How does a binder hold on to a surface where charged arginines lie among small hydrophobic patches? That is the problem posed by this site on a thioesterase putative domain-containing protein.

Target sequence: MSTTERHTLARKLVNFMRDEIPLAQTMDLNLHECDEEHLALVAPLSPNINDKGCAFGGSLVSVMTLNGWSLVELELRMRGLECDVFVGESTVRYLEPVWSDFVSEARLADGADWRTFFSTLATRGRARIEVSCRVPGTSEKPAATLEGRFVAKRRSPDAV

Starting binder: NKEEIIKKRRKQLEEILEKGLDFEDKLSIKQQYEFWKIFFAALDLVNEYDEKGDDDDDDEDVKKFLEDFDGYIEQLKAIFKEMLEDQEEKEKQ

This is the structural model for those sequences.
């Protein structure tokens, strides 16, 4: 797949989120980086600040959730597939305070693969995929993590 | 007889799906997009035909279904052929 075409779709997807999800606009969510293995979103600290001057935990989980959602949505849009994507469940860990603008990086969780996801989507009309998101910290360890299960359901084609 | 027609076409789609998944990292973005669009058009065609009652189908309806389905299969196979030709050109560099 062309990296340029994937990046263009990722930028359009971020614009779509900002237009359709008021919280994404308020958080000032933007595209940071996109390649074949990961998708990263960035948010400034200022609109996401808590009462102590660091990143609000609610913003951290919201950005990570949208990041994981976006990874799945991007792969679907690359293939022209019209699906509804939902988060099914997630586990969030807060490991250190975030005192700056922050990035969330989404990748497939260990043991997950797109082949199984698309095979299941094609044969059953819906599929699950596990995604790992992280916010880098001041060390090699992350400041926050999210492990999420996302579900894609194929929309029935309709004539209107 | 209708059940046998449908079963055979679902098996053809299953075989095409396996090849599409095996080749996916070698398909261009355009080829991936077209593969999935045509694959689901063919699957939807089979599902719609399966949902019709037997009494509503005449010989022309069955003929049209088979012609449309075979057309999708030919398009899907053409995508794989194009991909293989692209790989051969790269290997000659």
């Amino acid at each position: 797949m062309s990296t340029t075409e994937r990046h263009t779709l990722a930028r359009k997807l971020v614009n779509f989120m900002r237009d359709e999800i008021p919280l994404a606009q308020t958080m000032d969510l933007n595209l940071h980086e996109c390649d074949e293995e990961h998708l990263a979103l960035v948010a400034p600290l200022s609109p996401n600040i808590n009462d102590k001057g660091c990143a609000f935990g609610g913003s951290l989980v919201s950005v990570m959730t949208l990041n994981g959602w976006s990874l799945v949505e991007l792969e679907l849009r690359m293939r022209g597939l019209e699906c509804d994507v939902f988060v099914g469940e997630s586990t969030v860990r807060y490991l250190e305070p975030v005192w700056s603008d922050f990035v969330s990086e989404a990748r497939l969780a260990d043991g997950a693969d797109w082949r199984t996801f698309f095979s299941t989507l094609a044969t059953r009309g819906r599929a699950r995929i596990e995604v790992s998101c992280r916010v880098p910290g001041t060390s090699e360890k992350p400041a926050a993590t999210l492990e999420g299960r996302f579900v894609a359901k194929r929309r029935s084609p309709d004539a209107v | 007889n209708k059940e046998e027609i449908i079963k055979k076409r679902r098996k053809q789609l299953e075989e095409i799906l396996e090849k599409g998944l095996d080749f996916e990292d070698k398909l261009s973005i355009k080829q991936q997009y077209e593969f999935w669009k045509i694959f689901f058009a063919a699957l939807d065609l089979v599902n719609e035909y399966d949902e019709k009652g037997d009494d509503d189908d005449d010989d022309e309806d069955v003929k049209k279904f088979l012609e449309d389905f075979d057309g999708y299969i030919e398009q899907l196979k053409a995508i794989f052929k194009e991909m293989l030709e692209d790989q051969e050109e790269k290997e000659k560099q």

All structures and binding outcomes here are computed predictions, not measurements. Every swap is in the binder, and each design is built on and compared with the best design so far.

## Glu24 and Asp44

Problem: Binder Glu24 forms a salt bridge with target Arg79, while Asp44 pairs with target Arg154 and touches Pro157. What follows from swapping glutamate 24 to tyrosine and aspartate 44 to glutamate?

Solution: Predicted affinity is essentially unchanged, so the starting binder stays. Glu44 keeps the salt bridge and Tyr24 lies against target Arg115. The binder shifts, losing its salt bridges to Arg115 but gaining packing elsewhere, which may compensate.

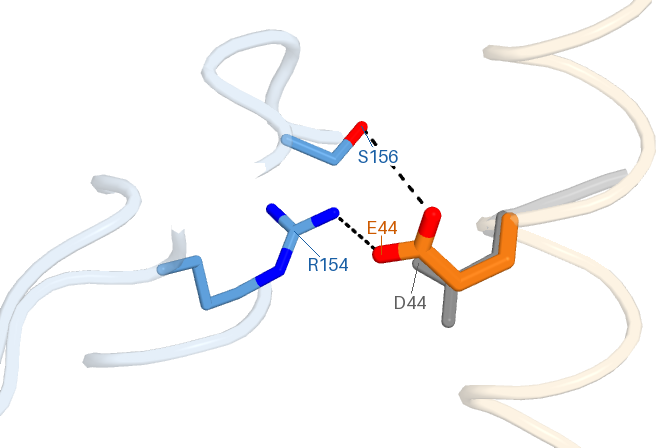
Aspartate 44 to glutamate near target Arg154 and Ser156, with the old binder overlaid on the new pose (old side chain gray, new orange, target blue). Dashes in these pictures mark polar contacts in a single prediction; some don't hold up in repeat predictions, and the text doesn't count them.

## Trp36 and Asp44

Problem: Binder Trp36 rests on target Arg79, Leu81 and Phe118, and Asp44 pairs with Arg154. What about tryptophan 36 to glutamate with aspartate 44 to tyrosine?

Solution: Predicted affinity falls sharply, and no reliable pose emerges. Putting charge on a hydrophobic patch and removing a salt bridge could each be costly.

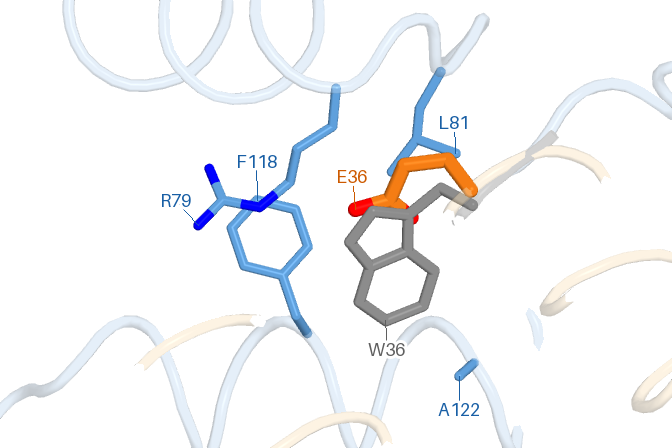
Tryptophan 36 to glutamate, with target Arg79, Leu81, Phe118 and Ala122.

## Ile29 and Tyr33

Problem: Binder Ile29 touches target Met1, Ser2 and Met78, and Tyr33 lies on Arg79 and Gly80. How do isoleucine 29 to alanine and tyrosine 33 to glutamate fare?

Solution: Predicted binding holds level, and neither swap is kept. Ala29 grazes target Glu5 and Glu33 still meets Gly80, suggesting that bulk is optional here.

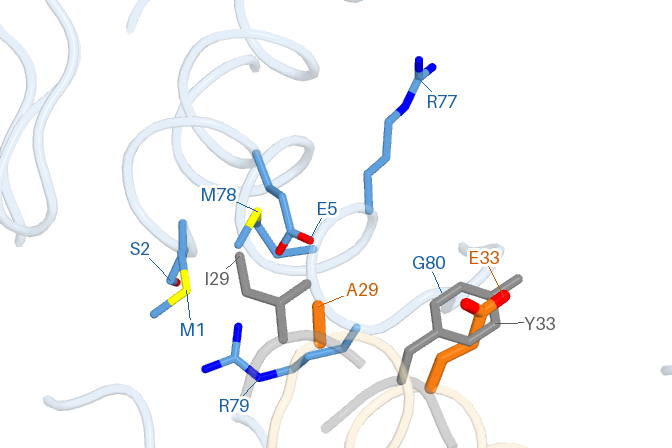
Isoleucine 29 to alanine and tyrosine 33 to glutamate, near target Met1, Glu5, Met78 and Gly80.

## Phe40

Problem: Binder Phe40 nestles against target Leu81, Ala122 and Arg154. What does phenylalanine 40 to glycine do?

Solution: This swap alone is predicted to weaken binding greatly, leaving the pose uncertain. Glycine offers no side chain to cover the patch and may also loosen the binder's second helix.

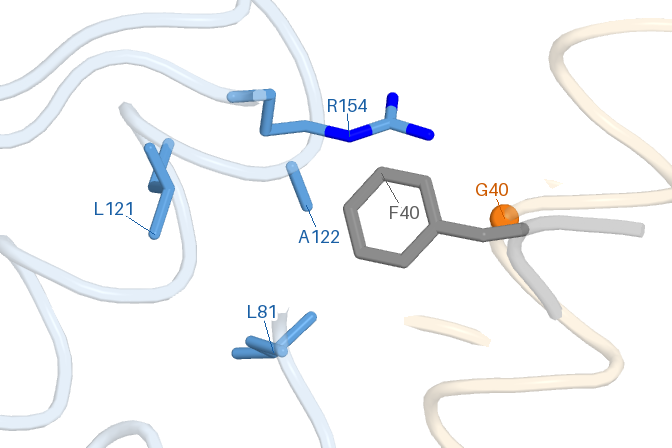
Phenylalanine 40 to glycine, with target Leu81, Ala122 and Arg154.

## Leu21 and Glu24

Problem: In the binder's first helix, Leu21 touches target Arg115 and Ser119, and Glu24 pairs with Arg79. What comes of leucine 21 to glutamate with glutamate 24 to serine?

Solution: The design ranks far lower, with no dependable placement. Since the first design tolerates losing Glu24, the leucine's lost packing is the likelier cause.

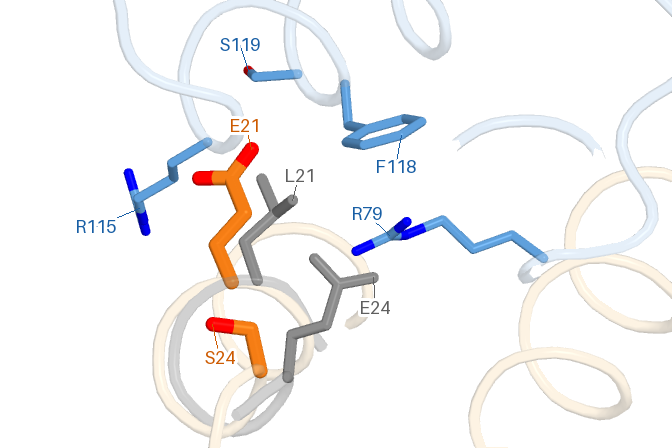
Leucine 21 to glutamate and glutamate 24 to serine, overlaid on the earlier pose near target Arg79, Arg115 and Ser119.

## Leu17 and Asp44

Problem: Binder Leu17 sits against target Ala122, and Asp44 pairs with Arg154. What is the effect of leucine 17 to asparagine and aspartate 44 to arginine?

Solution: The pair is predicted to diminish binding severely, and the pose is unresolved. Asparagine suits alanine's methyl group poorly and Arg44 could repel target Arg154, so either may be responsible.

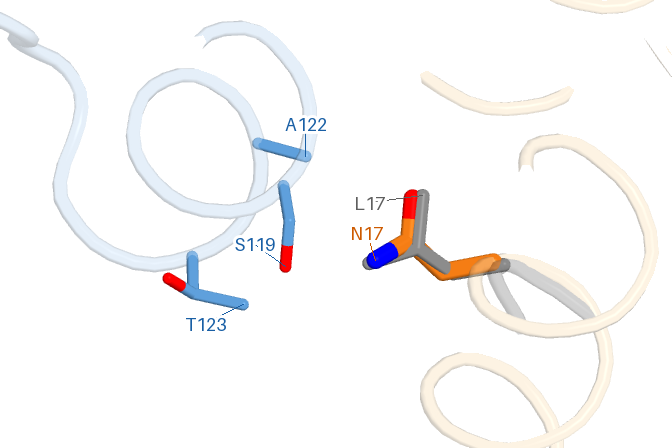
Leucine 17 to asparagine, overlaid on the earlier pose near target Ser119, Ala122 and Thr123.

## Leu17 and Leu43

Problem: Binder Leu17 contacts target Ala122, which binder Leu43 only brushes. What happens with leucine 17 to histidine and leucine 43 to isoleucine?

Solution: Predicted affinity falls steeply, without a trustworthy pose. Polarity at position 17 is again a suspect, though isoleucine's branching could also disturb the helix.

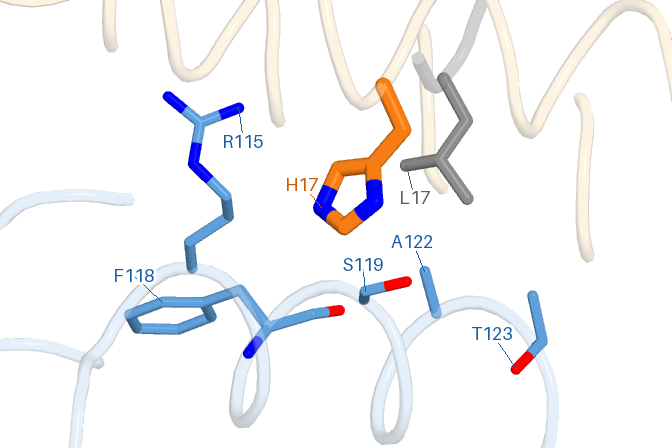
Leucine 17 to histidine, near target Ser119, Ala122 and Thr123.

## Glu24 and Phe40

Problem: Binder Glu24 pairs with target Arg79, and Phe40 spans Leu81, Ala122 and Arg154. Where do glutamate 24 to glutamine and phenylalanine 40 to leucine lead?

Solution: The design ranks lower. Gln24 hydrogen-bonds to Arg79 in place of the salt bridge, Leu40 retains only Arg154, and binder Phe39 leaves Ala122. Thinner hydrophobic coverage probably contributes.

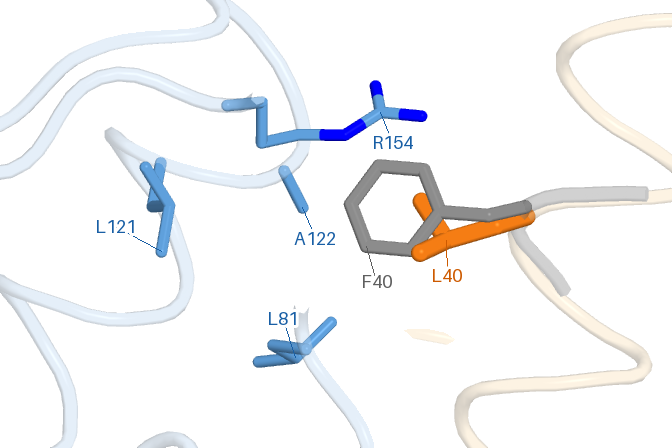
Phenylalanine 40 to leucine, with target Leu81, Ala122 and Arg154.

## Phe40 again

Problem: With the binder's ring lying on target Leu81, Ala122 and Arg154, how does phenylalanine 40 to arginine compare?

Solution: Predicted affinity falls a long way, and the binder has no convincing placement. Arginine is large, but its charge likely suits neither the nonpolar patch nor target Arg154.

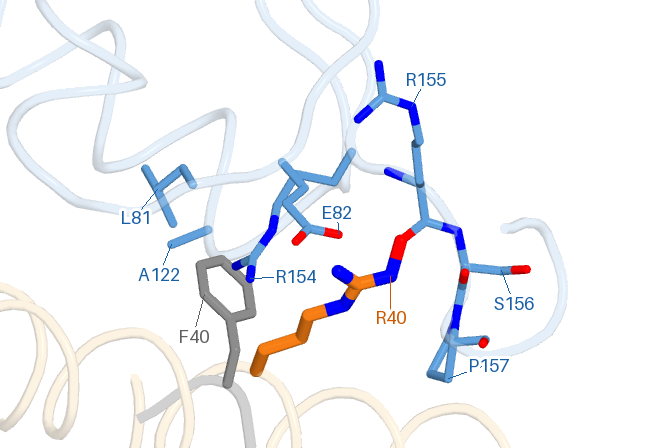
Phenylalanine 40 to arginine, near target Leu81, Ala122 and Arg154.

## Glu24 and Trp36

Problem: Binder Glu24 and Trp36 both meet target Arg79, and Trp36 also covers Leu81 and Phe118. What about glutamate 24 to tyrosine with tryptophan 36 to glutamine?

Solution: The swaps are predicted to weaken binding greatly, with the pose in doubt. Tyr24 is tolerated in the first design, which points to the loss of tryptophan's broad ring.

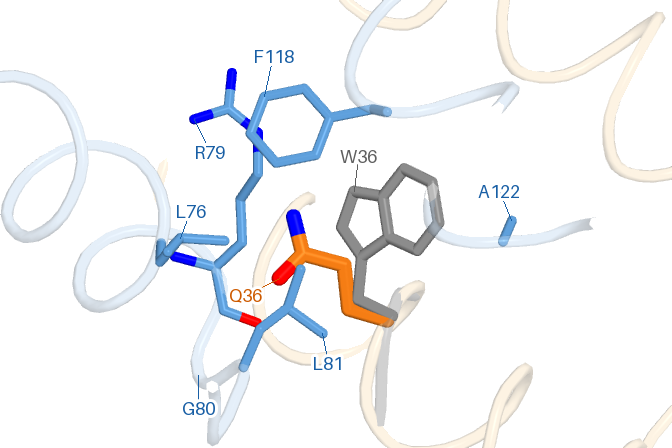
Tryptophan 36 to glutamine, overlaid on the earlier pose near target Arg79, Leu81 and Phe118.

## Gln32

Problem: Binder Gln32 makes only glancing contact with target Arg79. What results from glutamine 32 to lysine?

Solution: Predicted affinity rises, making this the best design so far. Lys32 lies along Arg79 despite their like charges. Packing by its hydrocarbon stem may outweigh the repulsion, though the contacts do not settle this.

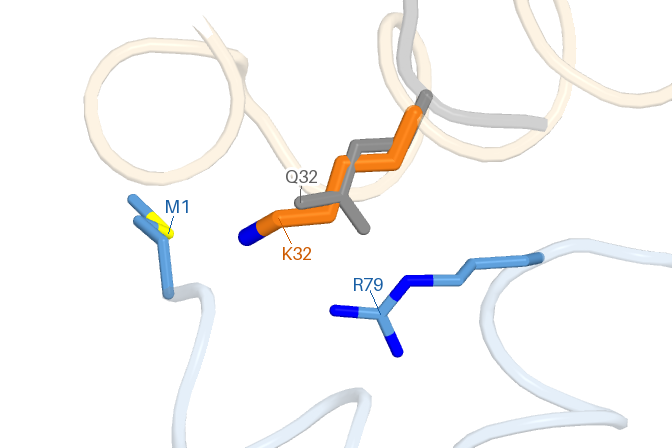
Glutamine 32 to lysine, with target Met1 and Arg79.

## Ile29 and Lys37

Problem: Binder Ile29 now touches target Ser2, Glu5 and Met78, and Lys37 touches Gly80. What changes with isoleucine 29 to valine and lysine 37 to valine?

Solution: The design ranks about the same and is set aside. The valines keep these contacts, so shorter side chains apparently suffice.

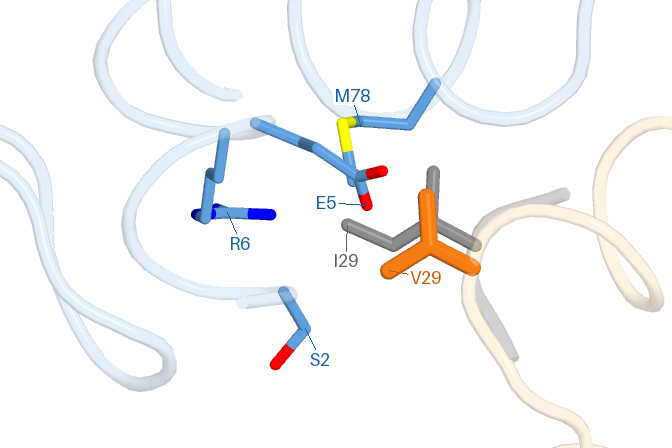
Isoleucine 29 to valine, near target Ser2, Glu5 and Met78.

## Phe39 and Glu48

Problem: Binder Phe39 leans on target Ala122, and Glu48 sits near the similarly charged target Asp158. How do phenylalanine 39 to histidine and glutamate 48 to aspartate fare?

Solution: They are predicted to diminish binding substantially. Neither new residue keeps a stable target contact, and binder Lys37 leaves Gly80. Losing the nonpolar ring seems the likelier cause.

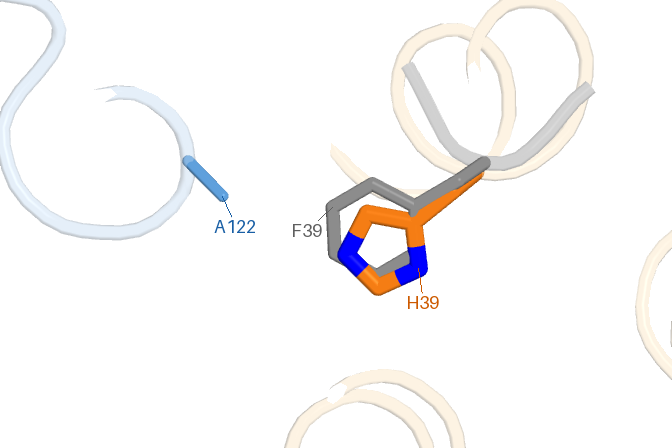
Phenylalanine 39 to histidine, with target Ala122.

## Leu21 and Glu48

Problem: Binder Leu21 lies on target Arg115, Phe118 and Ser119, while Glu48 is close to Asp158. What follows from leucine 21 to histidine and glutamate 48 to serine?

Solution: The design ranks much lower and lacks a credible pose. Serine should ease charge repulsion, so suspicion again falls on a polar replacement for Leu21.

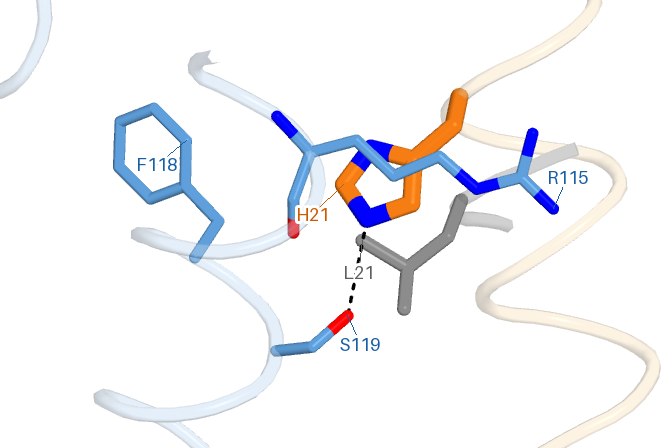
Leucine 21 to histidine, with target Arg115, Phe118 and Ser119.

## Tyr33 and Glu48

Problem: Binder Tyr33 touches target Arg79 and Gly80, and Glu48 neighbors Asp158. What do tyrosine 33 to glutamine and glutamate 48 to lysine bring?

Solution: Together they are predicted to strengthen binding, and both join Lys32 in the best design so far. Gln33 stays on Arg79, Lys48 just reaches Asp158, and binder Trp36 gains Ala122 as Lys37 loses Gly80. Relieved repulsion may help, but neither swap can be credited alone.

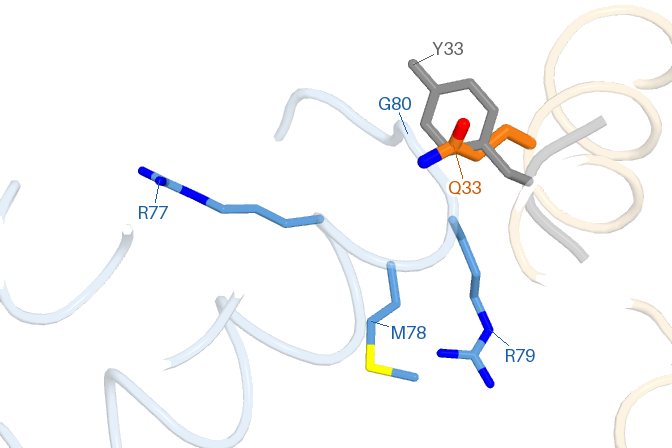
Tyrosine 33 to glutamine, near target Arg79 and Gly80.

## Phe40 and Met83

Problem: Binder Phe40 covers target Leu81, Ala122 and Arg154, while Met83, in the binder's third helix, has no lasting target contact. What about phenylalanine 40 to valine with methionine 83 to histidine?

Solution: Predicted affinity falls. Val40 only skims Leu81 and Arg154, His83 makes no stable contact, and binder Phe39 loses Ala122. Valine is probably too small, and a new hydrogen bond from binder Gln33 to the backbone of target Arg77 does not compensate.

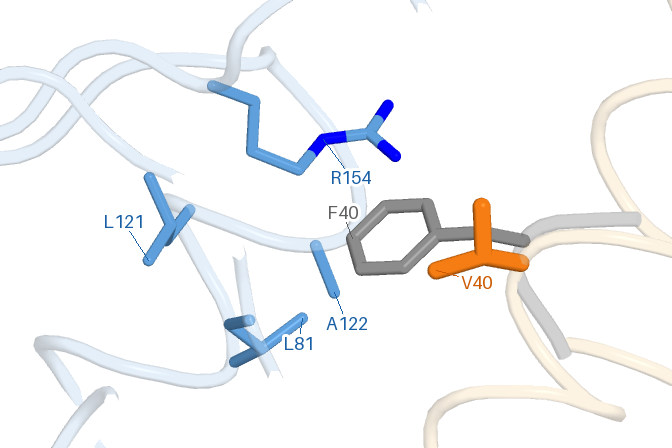
Phenylalanine 40 to valine, with target Leu81, Ala122 and Arg154.

## Trp36 and Asp44 again

Problem: Binder Trp36 now touches target Arg79, Leu81, Phe118 and Ala122, and Asp44 pairs with Arg154. What comes of tryptophan 36 to glutamine and aspartate 44 to tyrosine?

Solution: Predicted affinity falls heavily, and the pose cannot be trusted. This fits the earlier replacements of Trp36, although the missing salt bridge may contribute.

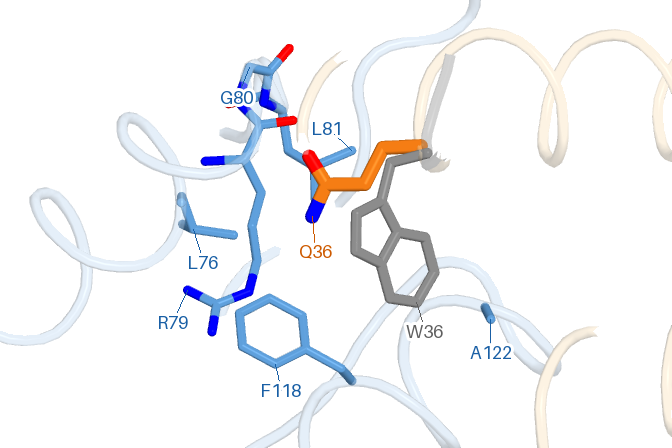
Tryptophan 36 to glutamine, overlaid on the earlier pose near target Arg79, Leu81, Phe118 and Ala122.

## Ile29 and Gly53

Problem: Binder Ile29 touches target Met1 and Glu5, while Gly53, in a binder loop, has no steady partner. What do isoleucine 29 to leucine and glycine 53 to proline do?

Solution: Predicted binding is about even, so neither is carried forward. Leu29 meets Glu5 and Met78, binder Gln33 hydrogen-bonds to the Met78 backbone, and Pro53 remains without a partner. Position 29 again looks permissive.

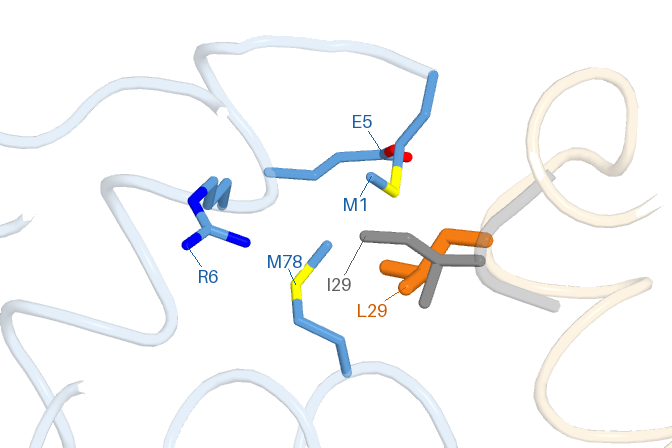
Isoleucine 29 to leucine, near target Met1, Glu5 and Met78.

## What this target wants

The best design overall carries glutamine 32 to lysine, tyrosine 33 to glutamine and glutamate 48 to lysine. It ranks far higher than the start, with a confidently predicted interface.

Final binder: NKEEIIKKRRKQLEEILEKGLDFEDKLSIKQKQEFWKIFFAALDLVNKYDEKGDDDDDDEDVKKFLEDFDGYIEQLKAIFKEMLEDQEEKEKQ

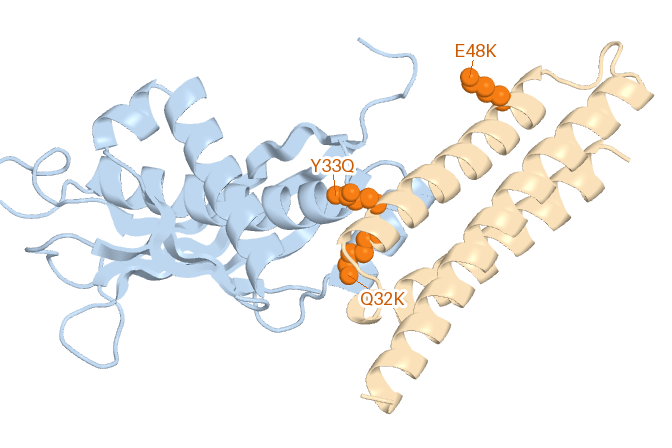
The final complex, with the target pale blue, the binder pale orange and the changed side chains as orange spheres.

The predictions favor a hydrophobic center: binder Trp36 and Phe40 over target Leu81 and Ala122, supported by Leu17 and Phe39 on Ala122 and Leu21 by Arg115 and Ser119. The evidence is firmest for a large aromatic at position 40, since the others change only in paired swaps.

Around that center, the best design sets acids against target arginines: Glu18 and Asp22 with Arg115, Glu24 with Arg79, and Asp44 with Arg154. Position 44 appears to prefer an acid, while 24 seems more forgiving. The predictions also favor Lys32 along target Arg79 and the combination of Gln33 with Lys48, and they accept various nonpolar side chains at 29. They argue against shrinking the central aromatics or putting polar or charged groups on the hydrophobic contacts.